The binder covers a patch of archaeal prefoldin subunit beta where a pair of strands lies beside two helices, presenting an open strand edge and a mix of hydrophobic and charged side chains.

Target sequence: MSQELPQDIQQKIRNFQVLQQNLQSLNEQKYSLEAQLKEITTAKEFLEKAPGEAKIFKSIGGLMVESAKDKAMVDLKENEEIISTRVKKLDLTIEKTKAKFEEMKNDINSSLKNRMG

Starting minibinder, 70 residues: SPDEPPVVPPELARILERAAREPGVIVLLARRLLPYVAEYLRRGGSLSPRVLFIPSAAEEVAREARARRA

Predicted starting complex, target first:
């Protein structure tokens, strides 16, 4: 079936399949970042409810370092901003990739239509 | 014994044990430490609901800031 297609169209189909795989990989990266944001949200909610005397220990490179509630909250908010920005940039890349995906789909369909008459 | 389990760092074990005994202790762990926490539990350790995992980016940012001051 594919063996009847011209070589240039076969190459476009292969390139389209690679683009589809790239889009899937980008969506998986986004899902991972969104899970990380949920972890931060959970931690922030927990710390907000903690008593002011709570002792907080944070892992840093294999060491356990004591922190204050307000410092830990600041650190979590900063991390949240970093990851949120990465999600926004990733969303822009996903939108560009979707547009390219549609463009290649239309190009393949046009190439098939022109050859089959 | 086909897989060698990770060696639980003594400081981590001590803090996890403390958190299990003291309700006022909260522990924020980088997610990359999950295998060590799993081994701690396998050895019969108790895990407080006050042990929370956070993304590694917060830990890496703090380490980078300290390295730049040194």
């Amino acid at each position: 079936m594919s063996q009847e297609l011209p070589q240039d169209i076969q190459q476009k189909i292969r390139n389209f399949q690679v683009l589809q795989q790239n889009l899937q990989s980008l969506n998986e990266q986004k899902y991972s970042l969104e899970a990380q944001l949920k972890e931060i949200t959970t931690a922030k909610e927990f710390l907000e409810k903690a008593p002011g005397e709570a002792k907080i220990f944070k892992s840093i490179g294999g060491l356990m370092v004591e922190s204050a509630k307000d410092k830990a909250m600041v650190d979590l908010k900063e991390n949240e901003e970093i990851i949120s920005t990465r999600v926004k940039k990733l969303d822009l890349t996903i939108e560009k990739t979707k547009a390219k995906f549609e463009e290649m789909k239309n190009d393949i369909n046009s190439s098939l239509k022109n050859r089959m008459g | 014994s086909p897989d060698e389990p990770p060696v639980v760092p003594p400081e981590l074990a001590r803090i996890l044990e403390r958190a299990a005994r003291e309700p006022g202790v909260i522990v924020l762990l980088a997610r990359r430490l999950l295998p060590y926490v799993a081994e701690y539990l396998r050895r019969g350790g108790s895990l407080s609901p006050r042990v929370l995992f956070i993304p590694s980016a917060a830990e890496e940012v703090a380490r980078e800031a300290r390295a730049r001051r040194a």

All structures and binding changes here are computed predictions, not experimental observations. Each variant makes swaps in the current lead, initially the starting binder.

What do I26->V and V27->P do in the binder's first strand? They are computed to be strongly unfavorable, leaving no reliable placement on the target. In the lead, I26 touches target L47 and I56 and pairs its backbone with target K55 and F57. Proline lacks a backbone NH and may distort this strand.

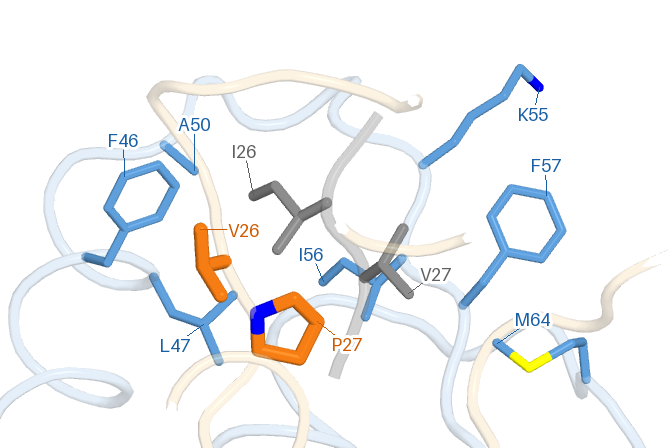
I26->V and V27->P overlaid on the lead's pose near target L47, I56 and F57, with old side chains gray, new ones orange and target residues blue. Throughout, dashed lines are the polar contacts of just the one model drawn; the discussion ignores those that don't recur across predictions.

How do P55->N and R66->W fare? The modelled interaction gets weaker. The loop proline rests against target Q36, I40 and I83, whereas asparagine offers a backbone hydrogen bond to target N79, perhaps a poor trade for nonpolar contact. Binder position 66 also loses a glancing touch on target I60.

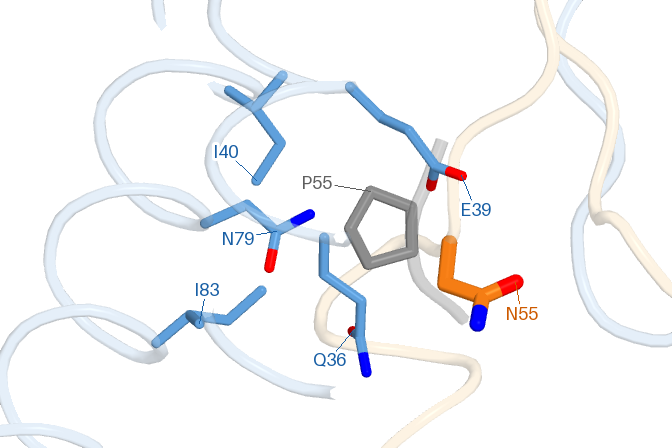
P55->N among target Q36, I40, N79 and I83.

What about L29->H with R32->E? This pair is predicted to weaken binding. Leucine's contact with target M64 gives way to histidine against target S59, position 32 leaves target G61 and G62, and the binder shifts. Losing a hydrophobic pairing may contribute.

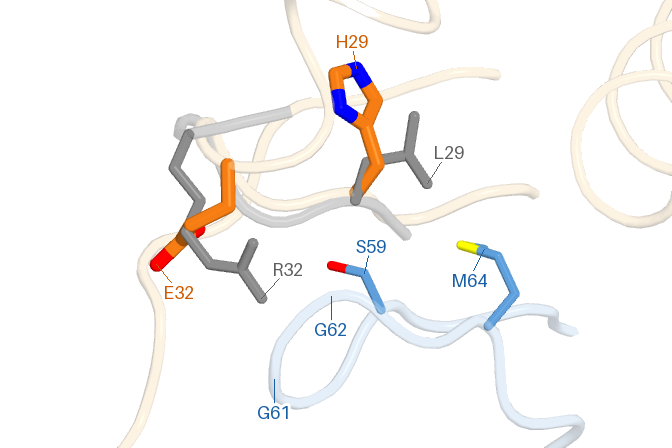
L29->H and R32->E near target S59, G61, G62 and M64.

What follows from L12->I and V27->A? Predicted binding is much weaker, and no dependable complex emerges. Both original residues only graze target M64, with V27 also brushing target F57, so the contacts do not explain the loss.

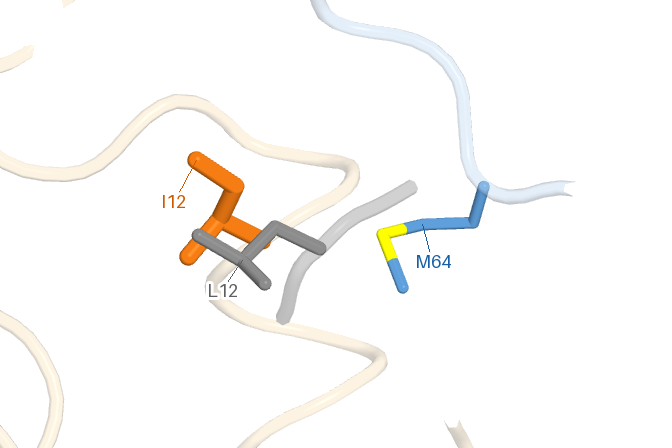
L12->I overlaid on the lead's pose beside target M64.

How does the binder take L28->A with P55->V? The combination is computed to be very unfavorable, and its position on the target becomes uncertain. L28 lies against target I56 and K58, and P55 against the target helices, so two separate supports may be disturbed at once.

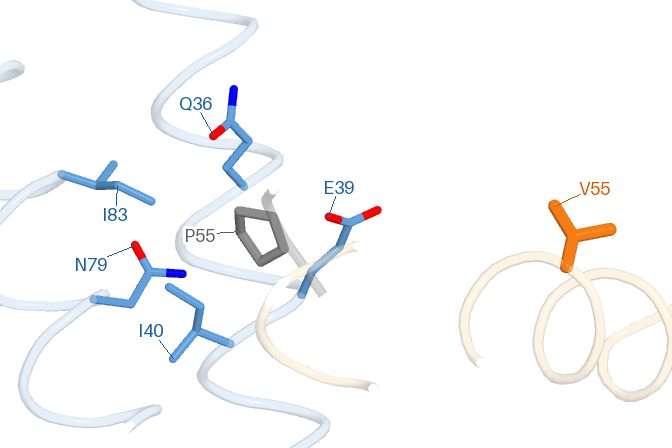
P55->V overlaid on the lead's pose near target Q36, I40 and I83.

What happens with I26->L and E59->R? The modelled interaction gets far weaker. Leucine keeps the strand contacts and adds target F46, while position 59 exchanges target I60 for a salt bridge to target E78. These contacts offer no clear cause, though leucine lacks the beta branching that suits strands.

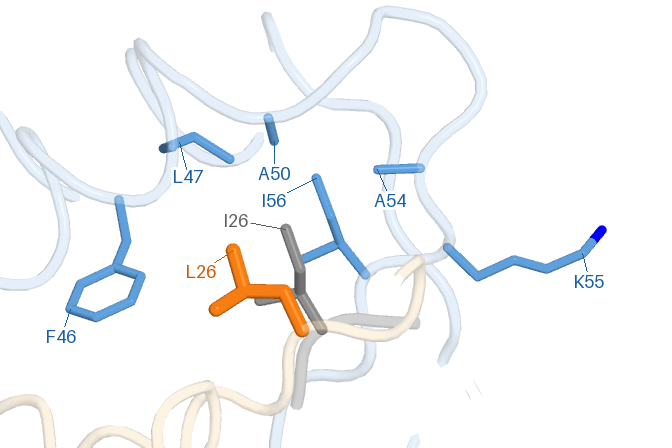
I26->L beside target F46, L47 and I56.

What comes of A30->D and L33->N? They are predicted to strengthen binding, and this variant becomes the current lead. Loop position 30 keeps its backbone hydrogen bond to target S59. In the second helix, leucine only skims that serine, but asparagine hydrogen-bonds to it, a plausible source of the gain, although neither swap is tested alone.

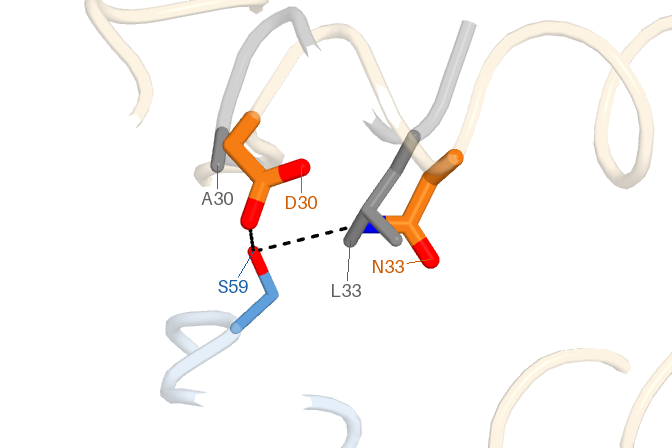
A30->D and L33->N around target S59.

Where do G24->P and V27->A leave the design? Predicted binding is essentially unchanged, so the lead stands. Proline retains the backbone bond to target K55 and adds contact with target P51, E53 and A54, while alanine just brushes target F57. Alanine at 27 is thus tolerated in this setting, unless the swaps offset each other.

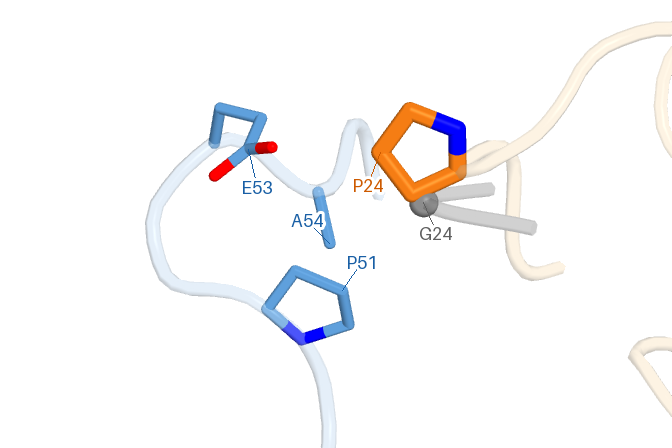
G24->P next to target P51, E53 and A54.

What is the effect of I26->T with L52->V? It is computed to be unfavorable. Threonine preserves the backbone pairing and contact with target I56 but loses target L47. Valine, in the second strand, still meets target A43 and F46. Added polarity or reduced bulk may suit this hydrophobic patch poorly.

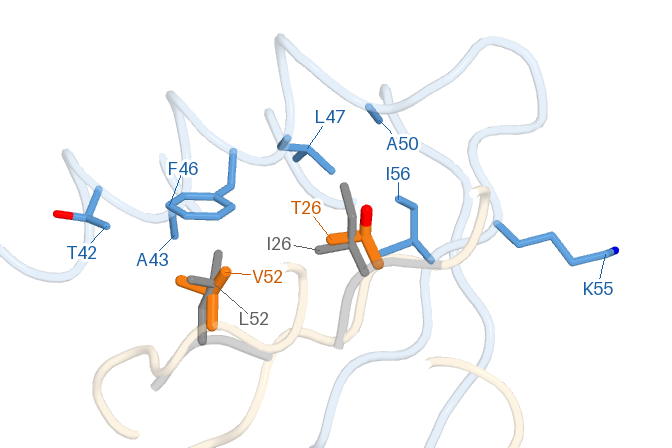
I26->T and L52->V near target A43, F46, L47 and I56.

How do R32->S and S56->Y play out? The modelled interaction gets stronger, and both swaps join the current lead. Position 32 gives up a faint touch on target G61, while tyrosine settles against that glycine from a loop position that had no lasting contact. Glycine leaves its backbone exposed, which may suit a flat ring. Binder D30 also pairs with the backbone of target S59 and meets target I60, so the benefit may be shared.

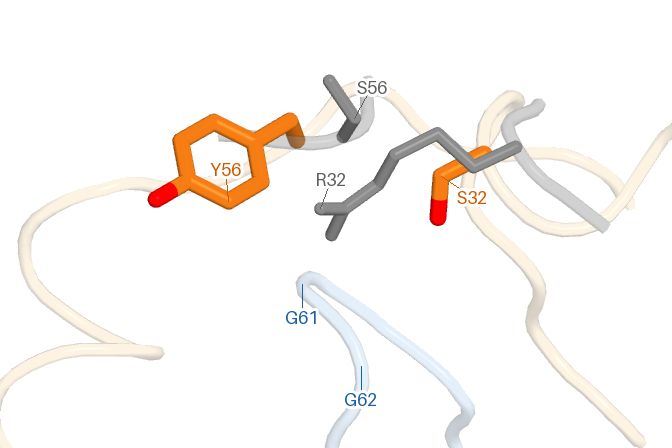
S56->Y and R32->S by target G61 and G62.

What do R63->Y and R68->N do in the third helix? They are predicted to weaken binding greatly. R63 forms a salt bridge with target D75, and R68 lies along target L63 while hydrogen-bonding to the backbone of target M64. Neither replacement holds a contact, suggesting that arginine's reach and charge matter here.

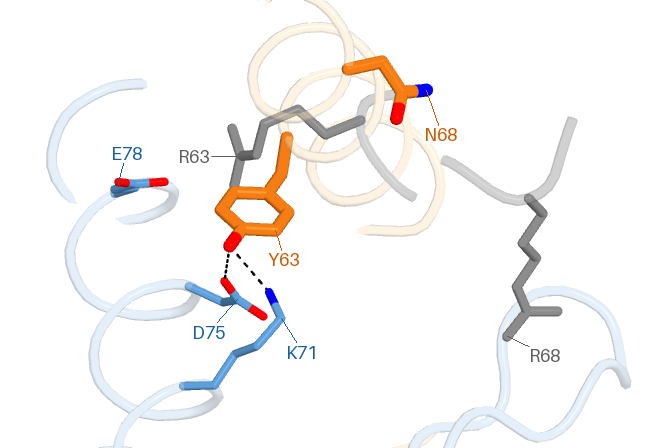
R68->N and R63->Y, with the lead overlaid on the variant's pose and target K71, D75 and E78 drawn.

What about I26->V with P49->D? The pair is computed to be about neutral and is not kept. Valine loses target L47 but retains target F46, I56 and the backbone pairing, while position 49 stays at the fringe of target F46. This tolerance points toward V27->P as the trouble in the first variant.

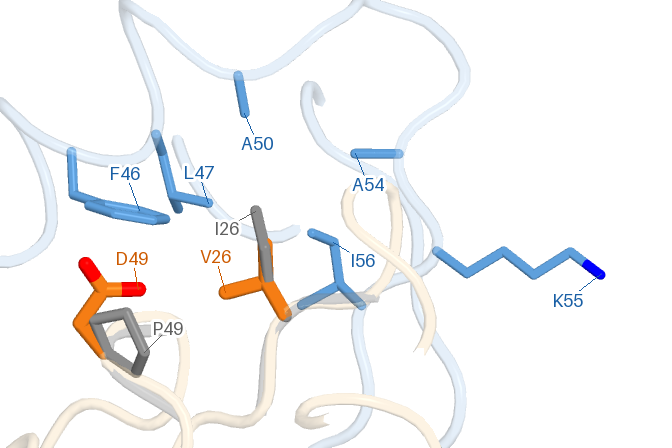
I26->V and P49->D near target F46, L47 and I56.

How do E59->A and E60->G fare? Binding is predicted to weaken. E59 hardly reaches target I82, but E60 forms a salt bridge with target K58 and leans on target I60 and D75. All of this disappears, and glycine may also loosen the binder's third helix.

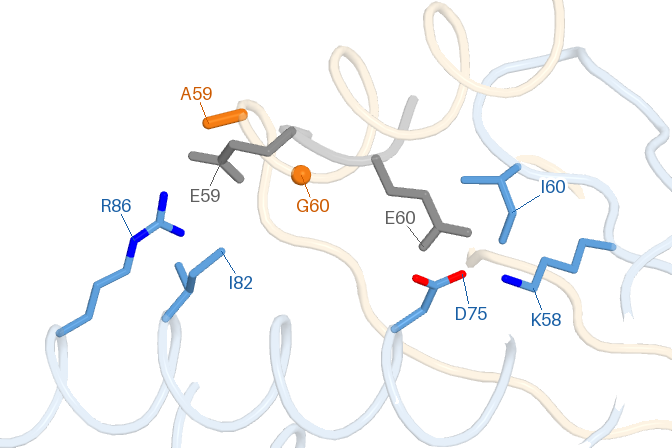
E60->G and E59->A near target K58, I60, D75 and I82.

What happens with E11->W and E64->N? The modelled interaction becomes much weaker. In the first helix, tryptophan extends the contact with target M64 to target S59 and G62, while asparagine nearly lets go of target V65. Binder L12, I54 and Y56 lose their respective contacts with target M64, I60 and G61, so the large ring may be unsettling the fit.

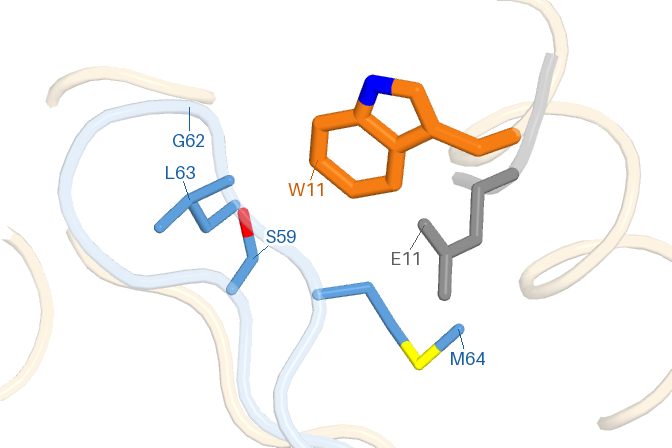
E11->W beside target S59, G62 and M64.

What follows from E11->V and F53->E? Together they are computed to be unfavorable. Valine maintains contact with target M64. Phenylalanine only skirts target E39, whereas the new glutamate sits against it, making charge repulsion a plausible cost.

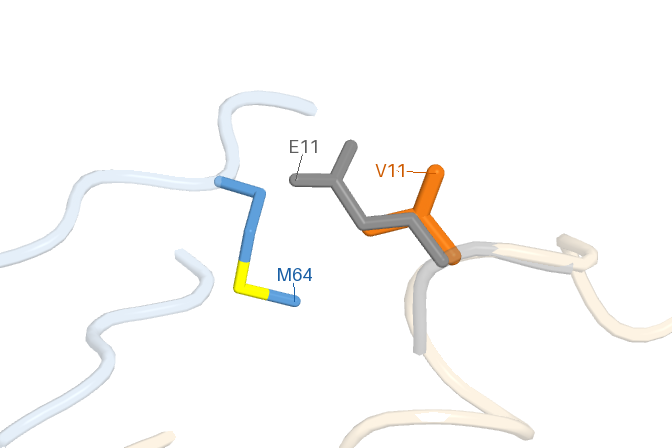
E11->V beside target M64.

How does the binder take E11->A with I54->Y? Predicted binding drops sharply. Alanine scarcely reaches target M64, and tyrosine keeps target L76 but loses isoleucine's contact with target I60. Binder D30 also leaves target I60, and binder Y56 and V61 leave target G61, perhaps because the ring is too bulky for this site.

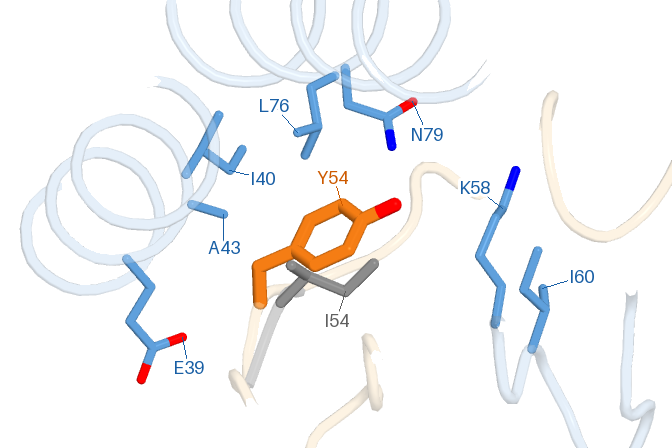
I54->Y among target I40, K58, I60 and L76.

What comes of E11->L and E64->D? The modelled interaction weakens. Leucine still meets target M64, while the shorter aspartate touches target I60 instead of V65. Binder I54 loses target I60 and binder Y56 loses target G61. Those losses recur in every unfavorable variant of this lead, which suggests that the arrangement matters.

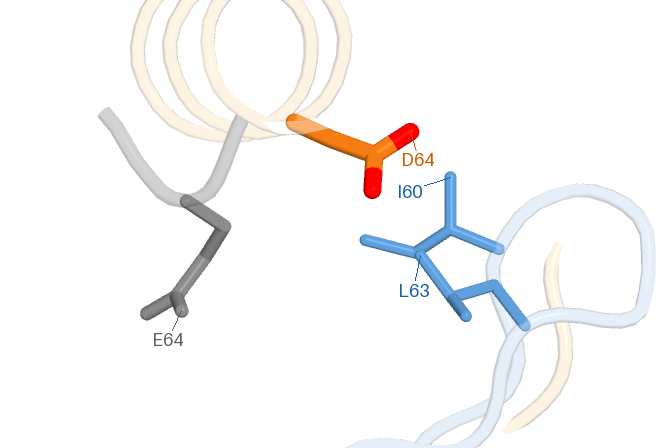
E64->D near target I60 and L63, with the lead overlaid on the variant's pose.

The best design overall carries A30->D, R32->S, L33->N and S56->Y. It is predicted to bind far more strongly than the start, and its interface is modelled with confidence.

Final sequence: SPDEPPVVPPELARILERAAREPGVIVLLDRSNLPYVAEYLRRGGSLSPRVLFIPYAAEEVAREARARRA

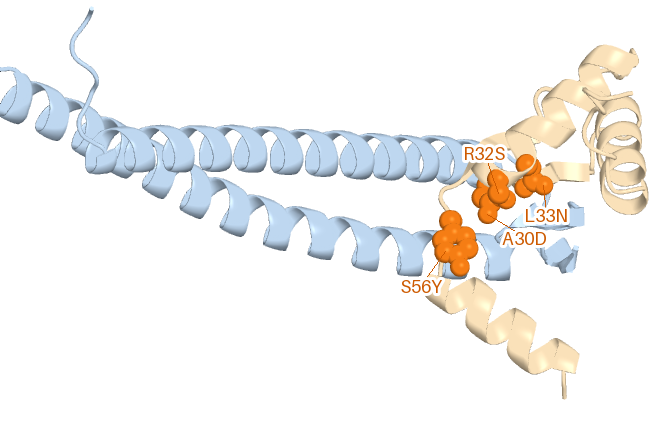
The whole final complex, with the target pale blue, the binder pale orange and side chains that differ from the start as orange spheres.

The predictions favor a binder whose backbone at 24, 26, 28 and 30 pairs with target K55, F57 and S59, flanked by hydrophobic side chains. Isoleucine or valine suits binder position 26, with L28 against target I56, L52 against target A43 and F46, I54 between target I60 and L76, and P55 against target I40 and I83.

Around target S59 to G61, they favor hydrogen bonding from binder D30 and N33 and a tyrosine at 56. Along the third helix they favor long, charged side chains: E60 for target K58, R63 for target D75, and E64 and R68 reaching target L63 to V65.

Because the swaps come in pairs, the cautions are tentative. The predictions argue against proline within the pairing strand, leucine or threonine at 26, an acid facing target E39, large rings at 11 or 54, and trimming the third helix's contacting side chains.